A binder for this site on a HEPN domain-containing protein from Reyranella sp. has to satisfy two kinds of chemistry at once. Nonpolar and aromatic side chains lie beside a loop rich in carboxylates, and covering the former can mean taking water away from the latter. All structures here are computed, and so is every verdict on whether a mutation strengthens, weakens or preserves binding; none is measured.

The target sequence is: MASEPATAWLAVVDDDLRQVVNNLHGPLPSLAGAAYHCQQAAEKLVKAVLVETRIAFPKTHDIGALIGLLPASHPLKTKLADLAKLTPYGVAYRYPAEDIWELPSTATIETWKVVIEEIRQSL

The starting minibinder, 79 residues long, is: DEELRYVLELLDKDRSNLMERIVKAYRILKSYPGFSPETKEEIRSIKRQIIRAYKRSPNDPEIAELIKKLKEIVRKALA

Co-folded model of the target and the binder:
């Protein structure tokens, strides 16, 4: 059962997951927006787990660095590890460079969303 | 010279926030007046390859090799 501070982070995860759906299946679809909100959801999911584990963390968008703060024995560390590769989708959105990041397919984004949802439901 | 030395600090693959640091390094190198158009395109290509490799895996060993190539370009400019 999530603690009260972790619950606040998880509510924001739920908001980002809704935005993934809106950006994939809404009236104005955007793969870039969907990938971004997957990155945001993943980052905040790891932060919620860190709060639940009573581990302080710095201001960072590096999902791998956040996961690295979890002890090796933490039961979610392995499940979270693959989400570290989402970090670039937040960087591209904050630093819109001429070199546009290759966008993932809808199917790939759906796969990420499912992984995030499965972990979210376990909390 | 100070800009390029700062770029070498940004390209330390063993520190966190590598993707943000790669983007920051590229923005400096993109504007550096001492590079030929060919060198600027090489730098752009390396940066794109680093990001692609990271998307496959943040621990992809190709990332370290690509950062090494980028550092070599910067070090030649400092020589």
């Amino acid at each position: 059962m999530a603690s009260e501070p972790a619950t606040a982070w998880l509510a924001v995860v739920d908001d980002d997951l809704r935005q993934v759906v809106n950006n994939l299946h809404g009236p104005l679809p955007s793969l870039a927006g969907a990938a971004y909100h997957c990155q945001q959801a993943a980052e905040k999911l790891v932060k919620a787990v860190l709060v639940e584990t009573r581990i302080a963390f710095p201001k960072t968008h590096d999902i791998g660095a956040l996961i690295g703060l979890l002890p090796a024995s933490h039961p979610l560390k392995t499940k979270l590890a693959d989400l570290a590769k989402l970090t670039p989708y937040g960087v591209a959105y904050r630093y819109p460079a001429e070199d546009i990041w290759e966008l993932p397919s809808t199917a790939t984004i759906e796969t990420w969303k499912v992984v995030i949802e499965e972990i979210r439901q376990s909390l | 010279d100070e800009e390029l030395r700062y770029v070498l600090e940004l390209l330390d693959k063993d520190r966190s926030n590598l993707m943000e640091r790669i983007v920051k390094a590229y923005r400096i190198l993109k504007s550096y007046p001492g590079f030929s158009p060919e060198t600027k395109e090489e730098i752009r290509s390396i940066k794109r390859q680093i990001i692609r490799a990271y998307k496959r895996s943040p621990n992809d060993p190709e990332i370290a090799e690509l950062i090494k190539k980028l550092k070599e370009i910067v070090r030649k400019a400092l020589a």

The target presents A84, K85, T87, P88, Y89, V91 and R94 on helical segments, and T60, D62, Y95 and the stretch E98, D99, I100, W101, E102 on loops. The binder meets them with its second and third helices and the adjoining loops. Mutations always refer to the binder, and each mutant is made from and compared with the running best, which is initially the starting design.

Y54F makes for a worse predicted binder of the target. In the starting design, Y54 on helix 3 lies against target T87 and P88. Phenylalanine keeps the ring and removes only the hydroxyl, yet the mutant cannot be placed on the target with confidence. No hydrogen bond is assigned to that hydroxyl, so the contacts do not explain the loss.

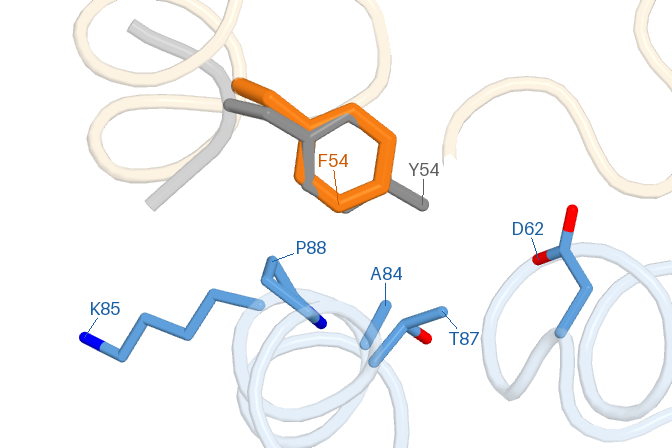
Y54F near target A84, K85, T87 and P88, with the old side chain in gray, the new one in orange and target residues in blue. Here and below, any dashes link polar atoms that lie close in one sampled model; a bond that most other predictions lack is treated as absent in the text.

The next mutant, R44N, moves predicted binding downward. R44, on helix 3, forms a salt bridge with target D99, whereas the mutant has no reliable binding geometry. Asparagine is shorter and neutral, so the likely cost is the loss of a positive charge that can reach the acidic loop.

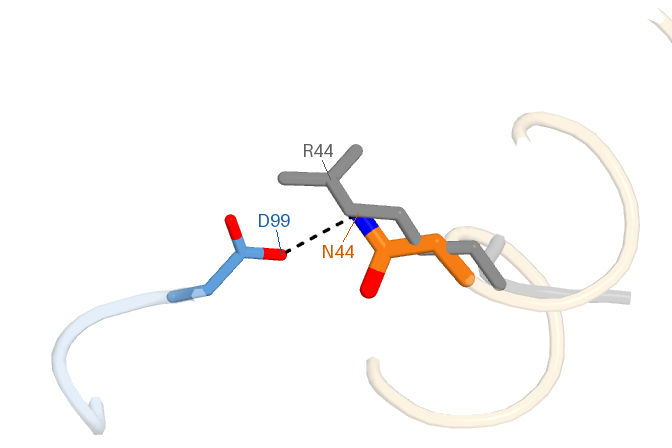
R44N beside target D99.

With E20N/R44M/I51L/R56Q, the modelled association seems to deteriorate. Before mutation, E20 on helix 2 rests against target Y95, while on helix 3 R44 pairs with target D99, I51 packs against target W101 and R56 grazes target K85. The mutant's placement is uncertain. Methionine cannot keep the salt bridge, but the effect of that change cannot be separated from the others.

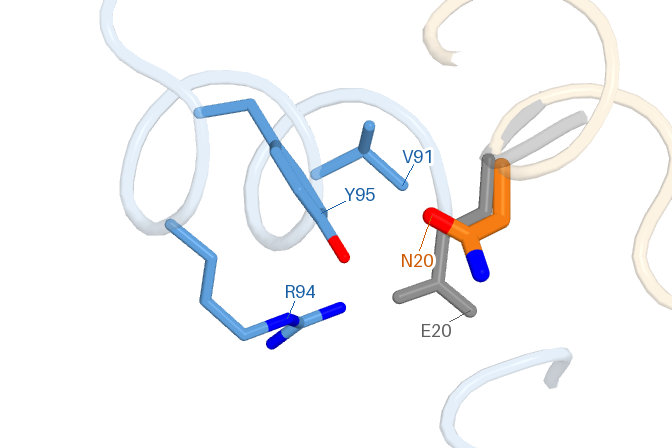
E20N near target V91, R94 and Y95, with the mutant laid onto the earlier design's pose.

If L18D/E20Q/I51T/R52Y is made, the running best is expected to remain the better binder. L18, on helix 2, lies at the edge of contact with target D62, so aspartate could bring like charges together. Glutamine neutralizes the residue next to target Y95, threonine offers target W101 less nonpolar surface, and tyrosine forfeits the salt bridge from R52, on helix 3, to target E102. Any of these might contribute, and no dependable complex emerges to distinguish them.

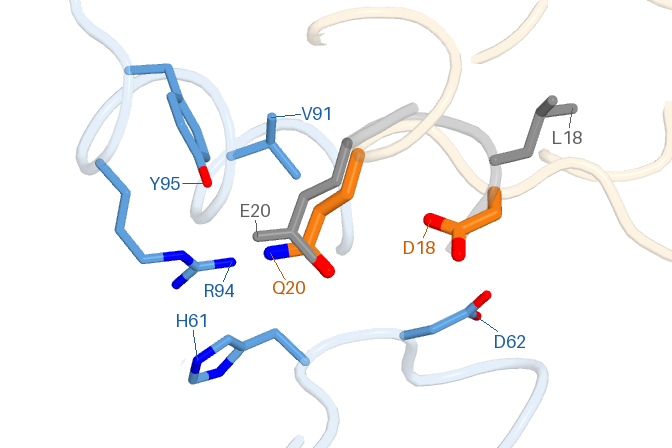
E20Q and L18D near target H61, D62, V91, R94 and Y95, with the mutant superimposed on the earlier design's pose.

When N17R/E20D/R44V/Y54F is introduced, the predicted complex is weaker. N17, in the loop before helix 2, hydrogen-bonds to target T60 and makes a backbone hydrogen bond with target D62. The mutant puts a much longer residue there, shortens the acid beside target Y95, removes the charge facing target D99 and repeats a mutation already unfavorable in this background. Its position on the target is unresolved, and no single cause can be assigned.

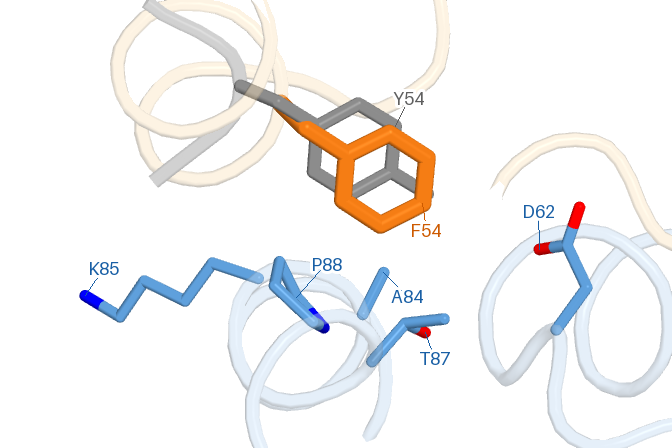
Y54F alongside target D62, A84, K85, T87 and P88.

Against the target, K47D gives a poorer binder in the prediction. K47, on helix 3, makes only glancing contact with target D99, and the mutant finds no convincing way to dock. A reasonable inference is that a new carboxylate is repelled by the acidic loop. This argues against aspartate without establishing a need for lysine.

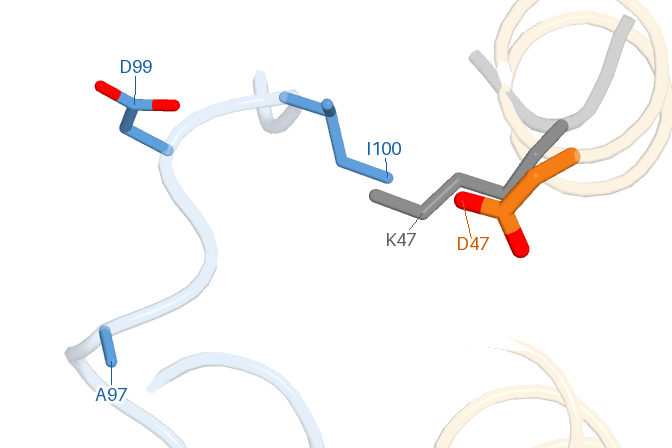
K47D near target A97, D99 and I100.

For S16Q/E20S/R52Y/P58W, the direction of computed binding is downward. The loop residue S16 only brushes target D62 and A65, while P58, in the loop after helix 3, sits against target A84 and K85. Both become larger, position 20 loses reach toward target Y95, and the salt bridge to target E102 is given up. Crowding and lost charge pairing are both plausible, but the modelled arrangement is too uncertain to say.

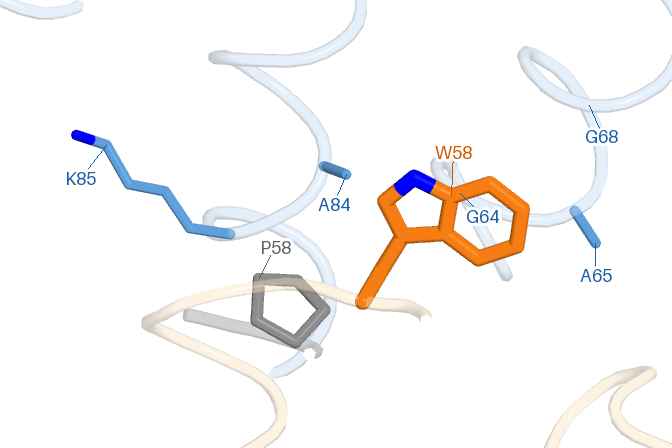
P58W near target G64, A65, G68, A84 and K85.

With M19I, predicted association with the target seems to improve. M19, on helix 2, packs against target P88; isoleucine keeps that contact and adds target V91. A branched hydrocarbon with fewer rotatable bonds probably fits this nonpolar patch better and gives up less freedom on binding. This mutant becomes the running best.

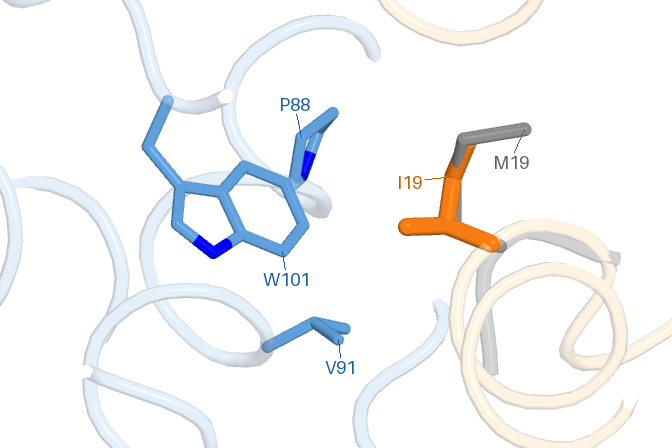
M19I beside target P88, V91 and W101.

If E2R/S16T/K55I/P58V is added, the running best is predicted to be outperformed. Position 2, on helix 1, has no lasting contact with the target before or after, and position 16 stays peripheral. On helix 3, I55 covers target P88 and Y89 as lysine did, but without its hydrogen bond to the backbone of target E102. V58 takes over proline's contacts with target A84 and K85.

Neighboring binder residues also adjust. I51 reaches target P88, and K47 exchanges packing on target I100 for a hydrogen bond to the backbone of target D99, while R52 and Y54 lose packing on target E102 and T87, respectively. An uncharged side chain may suit the rings beside position 55, although no mutation is tested alone here. All four are carried forward.

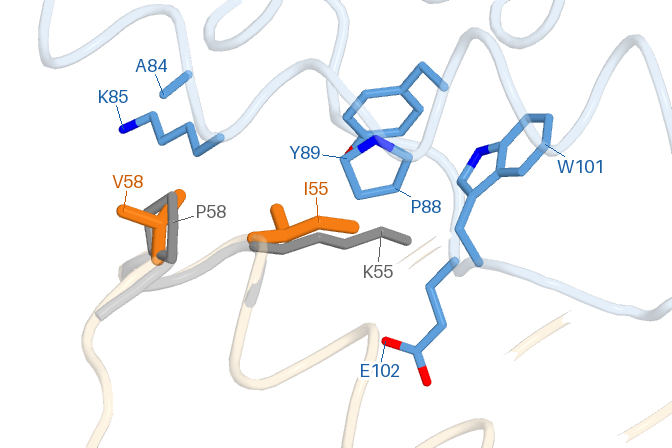
K55I and P58V near target A84, K85, P88, Y89, W101 and E102.

When K47V is introduced, the modelled complex is much tighter. Lysine at this stage hydrogen-bonds to the backbone of target E98 and D99, and valine instead packs against target I100. On helix 2 of the binder, E20 gains contact with target V91, V23 reaches target W101 and Y26 hydrogen-bonds to target D99, although I51 on helix 3 leaves target P88.

Taken with K47D, this suggests that position 47 is best used to cover the isoleucine within the acidic loop. Lysine's hydrogen bonds may not repay the cost of partly removing its charge from water, and a compact nonpolar residue may let helix 2 settle closer. K47V joins the running best.

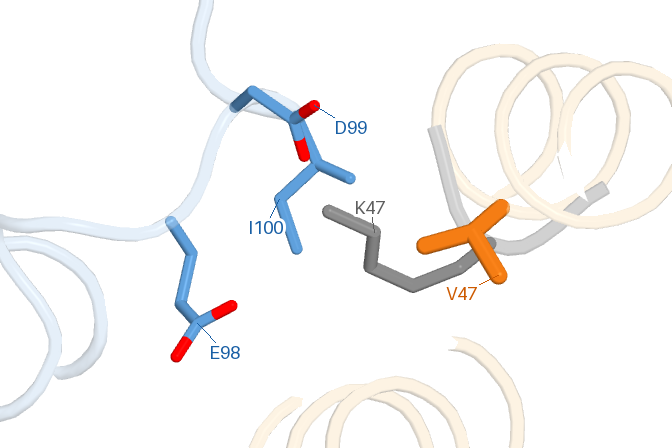
K47V beside target E98, D99 and I100.

I19S/Y26H/R44E/Y54L makes for a far worse predicted binder. Serine removes most of the hydrocarbon lying against target P88 and V91. Histidine replaces a tyrosine that both bonds to target D99 and packs on target I100, glutamate sets a negative charge opposite D99, and leucine removes the ring from target K85 and P88. No trustworthy complex is obtained, and the blame cannot be divided among these changes.

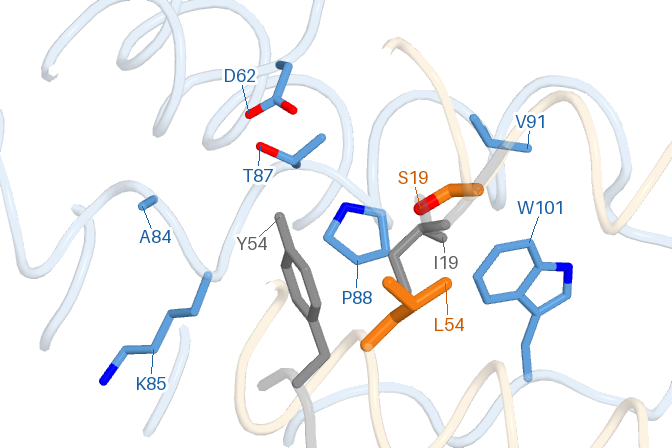
I19S and Y54L near target A84, K85, T87, P88, V91 and W101.

S57D sends predicted binding in neither direction. Position 57 lies in the loop after helix 3, where neither serine nor aspartate keeps contact with the target. The added charge presumably stays in water, and the running best retains serine.

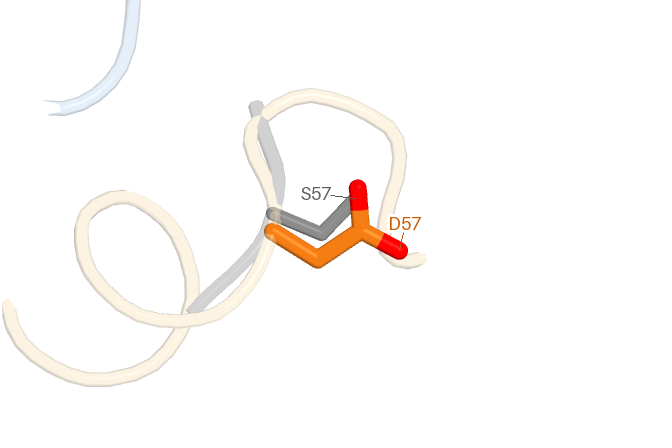
S57D, with no target residue close enough to be drawn.

With I55Y, the association seems to weaken in the model. Isoleucine packs on both target P88 and Y89. Tyrosine keeps Y89 and hydrogen-bonds to target W112, but loses P88. Binder R56 gains a backbone hydrogen bond with target K85, while R52 and Y54 lose packing on target E102 and K85, respectively. The larger ring probably disturbs the seating of helix 3 more than the new hydrogen bonds compensate, so I55 stays.

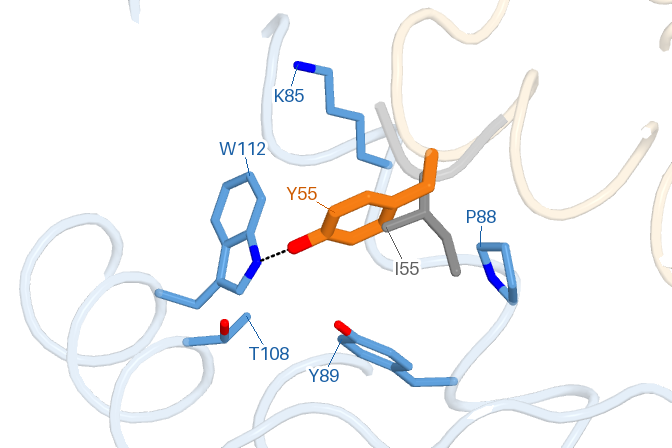
I55Y near target K85, P88, Y89, T108 and W112.

If T16V/N17S/R27Q/R44H goes ahead, the running best is expected to remain the better binder by a wide margin. V16 loses even a marginal contact, and S17 merely rests against target D62, without asparagine's hydrogen bonds to it and to target T60. On helix 2, Q27 keeps arginine's packing on target Y95 and E98 but turns the salt bridge with E98 into a hydrogen bond. H44 still bonds to the backbone of target D99 but no longer pairs with its charge.

Binder I19 gains target W101, while V23 and R52 lose packing on target V91 and E102, respectively. The combined weakening of polar anchors is a likely explanation, though their separate contributions are unknown.

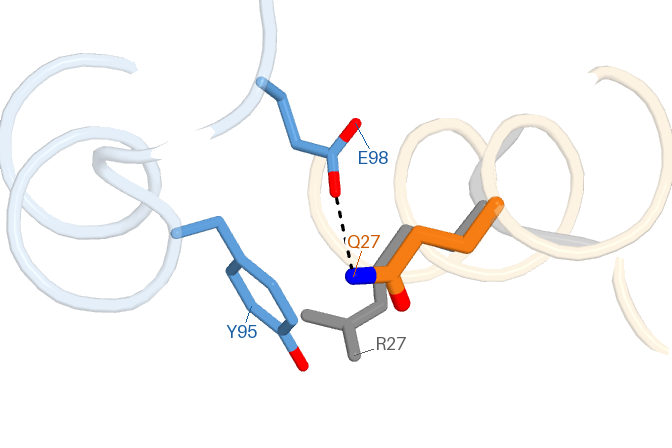
R27Q beside target Y95 and E98.

When Y54F is introduced into the present running best, the predicted complex is essentially no different. Phenylalanine retains tyrosine's packing on target K85 and P88 and adds target T87, so the ring appears sufficient here. The same mutation was unfavorable in the starting design, perhaps because that interface had less margin for small disturbances. A mutation's effect can depend on its background. Y54 is retained.

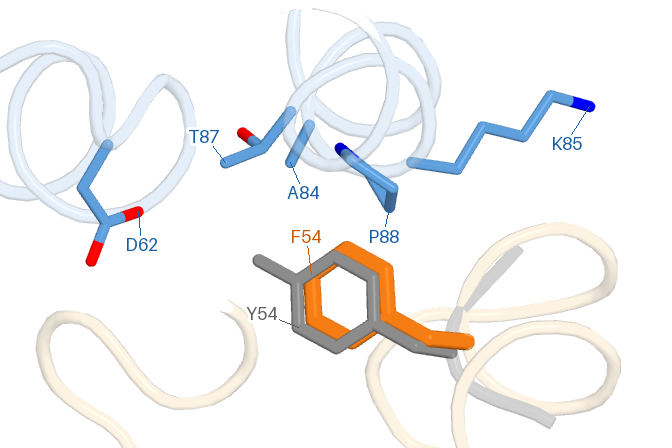
Y54F with target D62, A84, K85, T87 and P88.

Against the target, R27K leaves predicted binding about unchanged. Lysine lies against target Y95 and E98 as arginine does, but lacks the salt bridge to E98. That particular pairing therefore seems dispensable, at least while a long, positive side chain remains. The running best keeps R27.

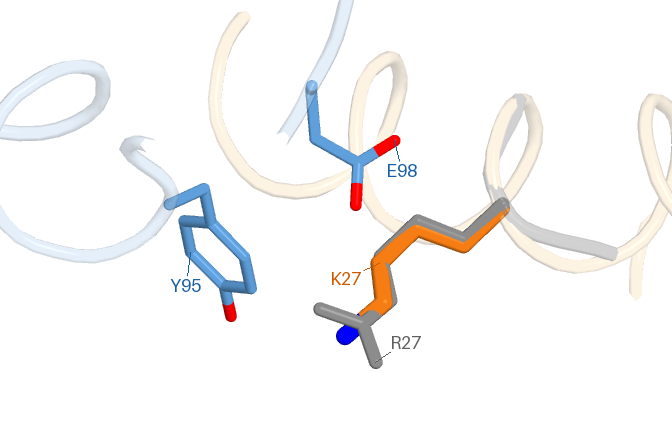
R27K next to target Y95 and E98.

For R44K, computed binding shows no clear shift. Lysine preserves the salt bridge to target D99 and loses the hydrogen bond to its backbone, which binder R48 now supplies. Binder I19 also gains target W101, and R52 loses packing on target E102. Together with R44N, this suggests that a positive charge with enough reach matters more than arginine itself. R44 stays in place.

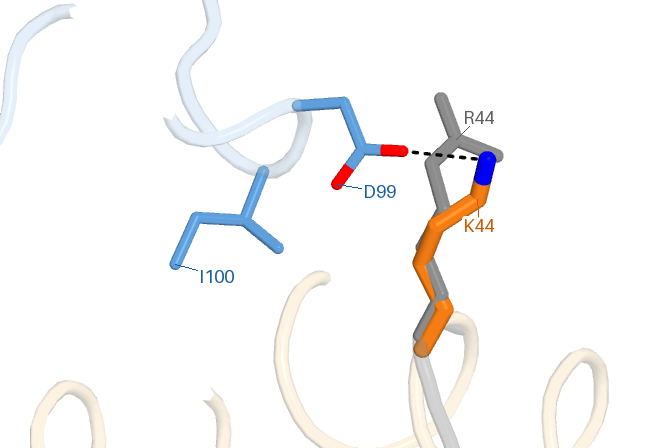
R44K near target D99 and I100.

The best design overall is the E2R/S16T/M19I/K47V/K55I/P58V mutant, which is predicted to bind far better than the starting design and has a confidently modelled interface.

Its sequence is: DRELRYVLELLDKDRTNLIERIVKAYRILKSYPGFSPETKEEIRSIVRQIIRAYIRSVNDPEIAELIKKLKEIVRKALA

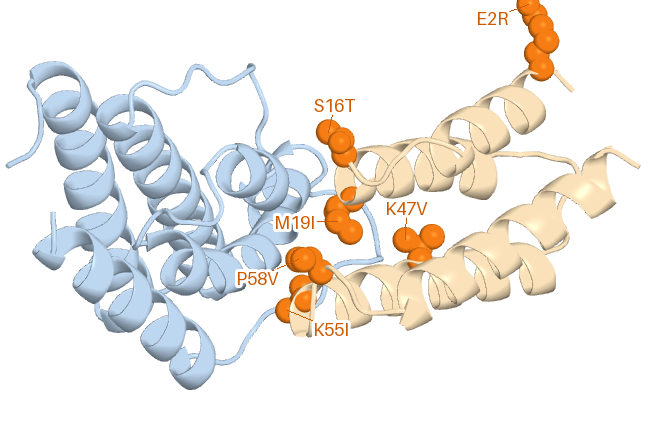
The final complex, with the target in pale blue, the binder in pale orange and side chains that differ from the start as orange spheres.

For this target, the predictions favor compact, branched nonpolar side chains at the center of the interface. The clearest cases, each isolated by a single mutation, are binder V47 against target I100 and binder I19 against target P88 and V91. Binder I55 is preferred to tyrosine over target P88 and Y89. In the final model, binder V23 and I51 cover target I100 and W101, binder V58 meets target A84 and K85, and an aromatic ring at binder position 54 lies against target K85 and P88, with tyrosine and phenylalanine about equivalent in this background.

Around that center, the predictions favor long, positive side chains facing the acidic loop: arginine or lysine at binder position 44 for target D99, and at position 27 beside target Y95 and E98. The model also pairs binder K30 with target E98, binder R48 and R52 with target E102, and binder E20 with target R94, while binder N17 and Y26 hydrogen-bond to target T60 and D99, respectively. None of these latter contacts is tested alone. The changes to avoid, on these predictions, are a charged residue at binder position 47, a short neutral one at 44, a bulky ring at 55, and the removal of several polar anchors at once.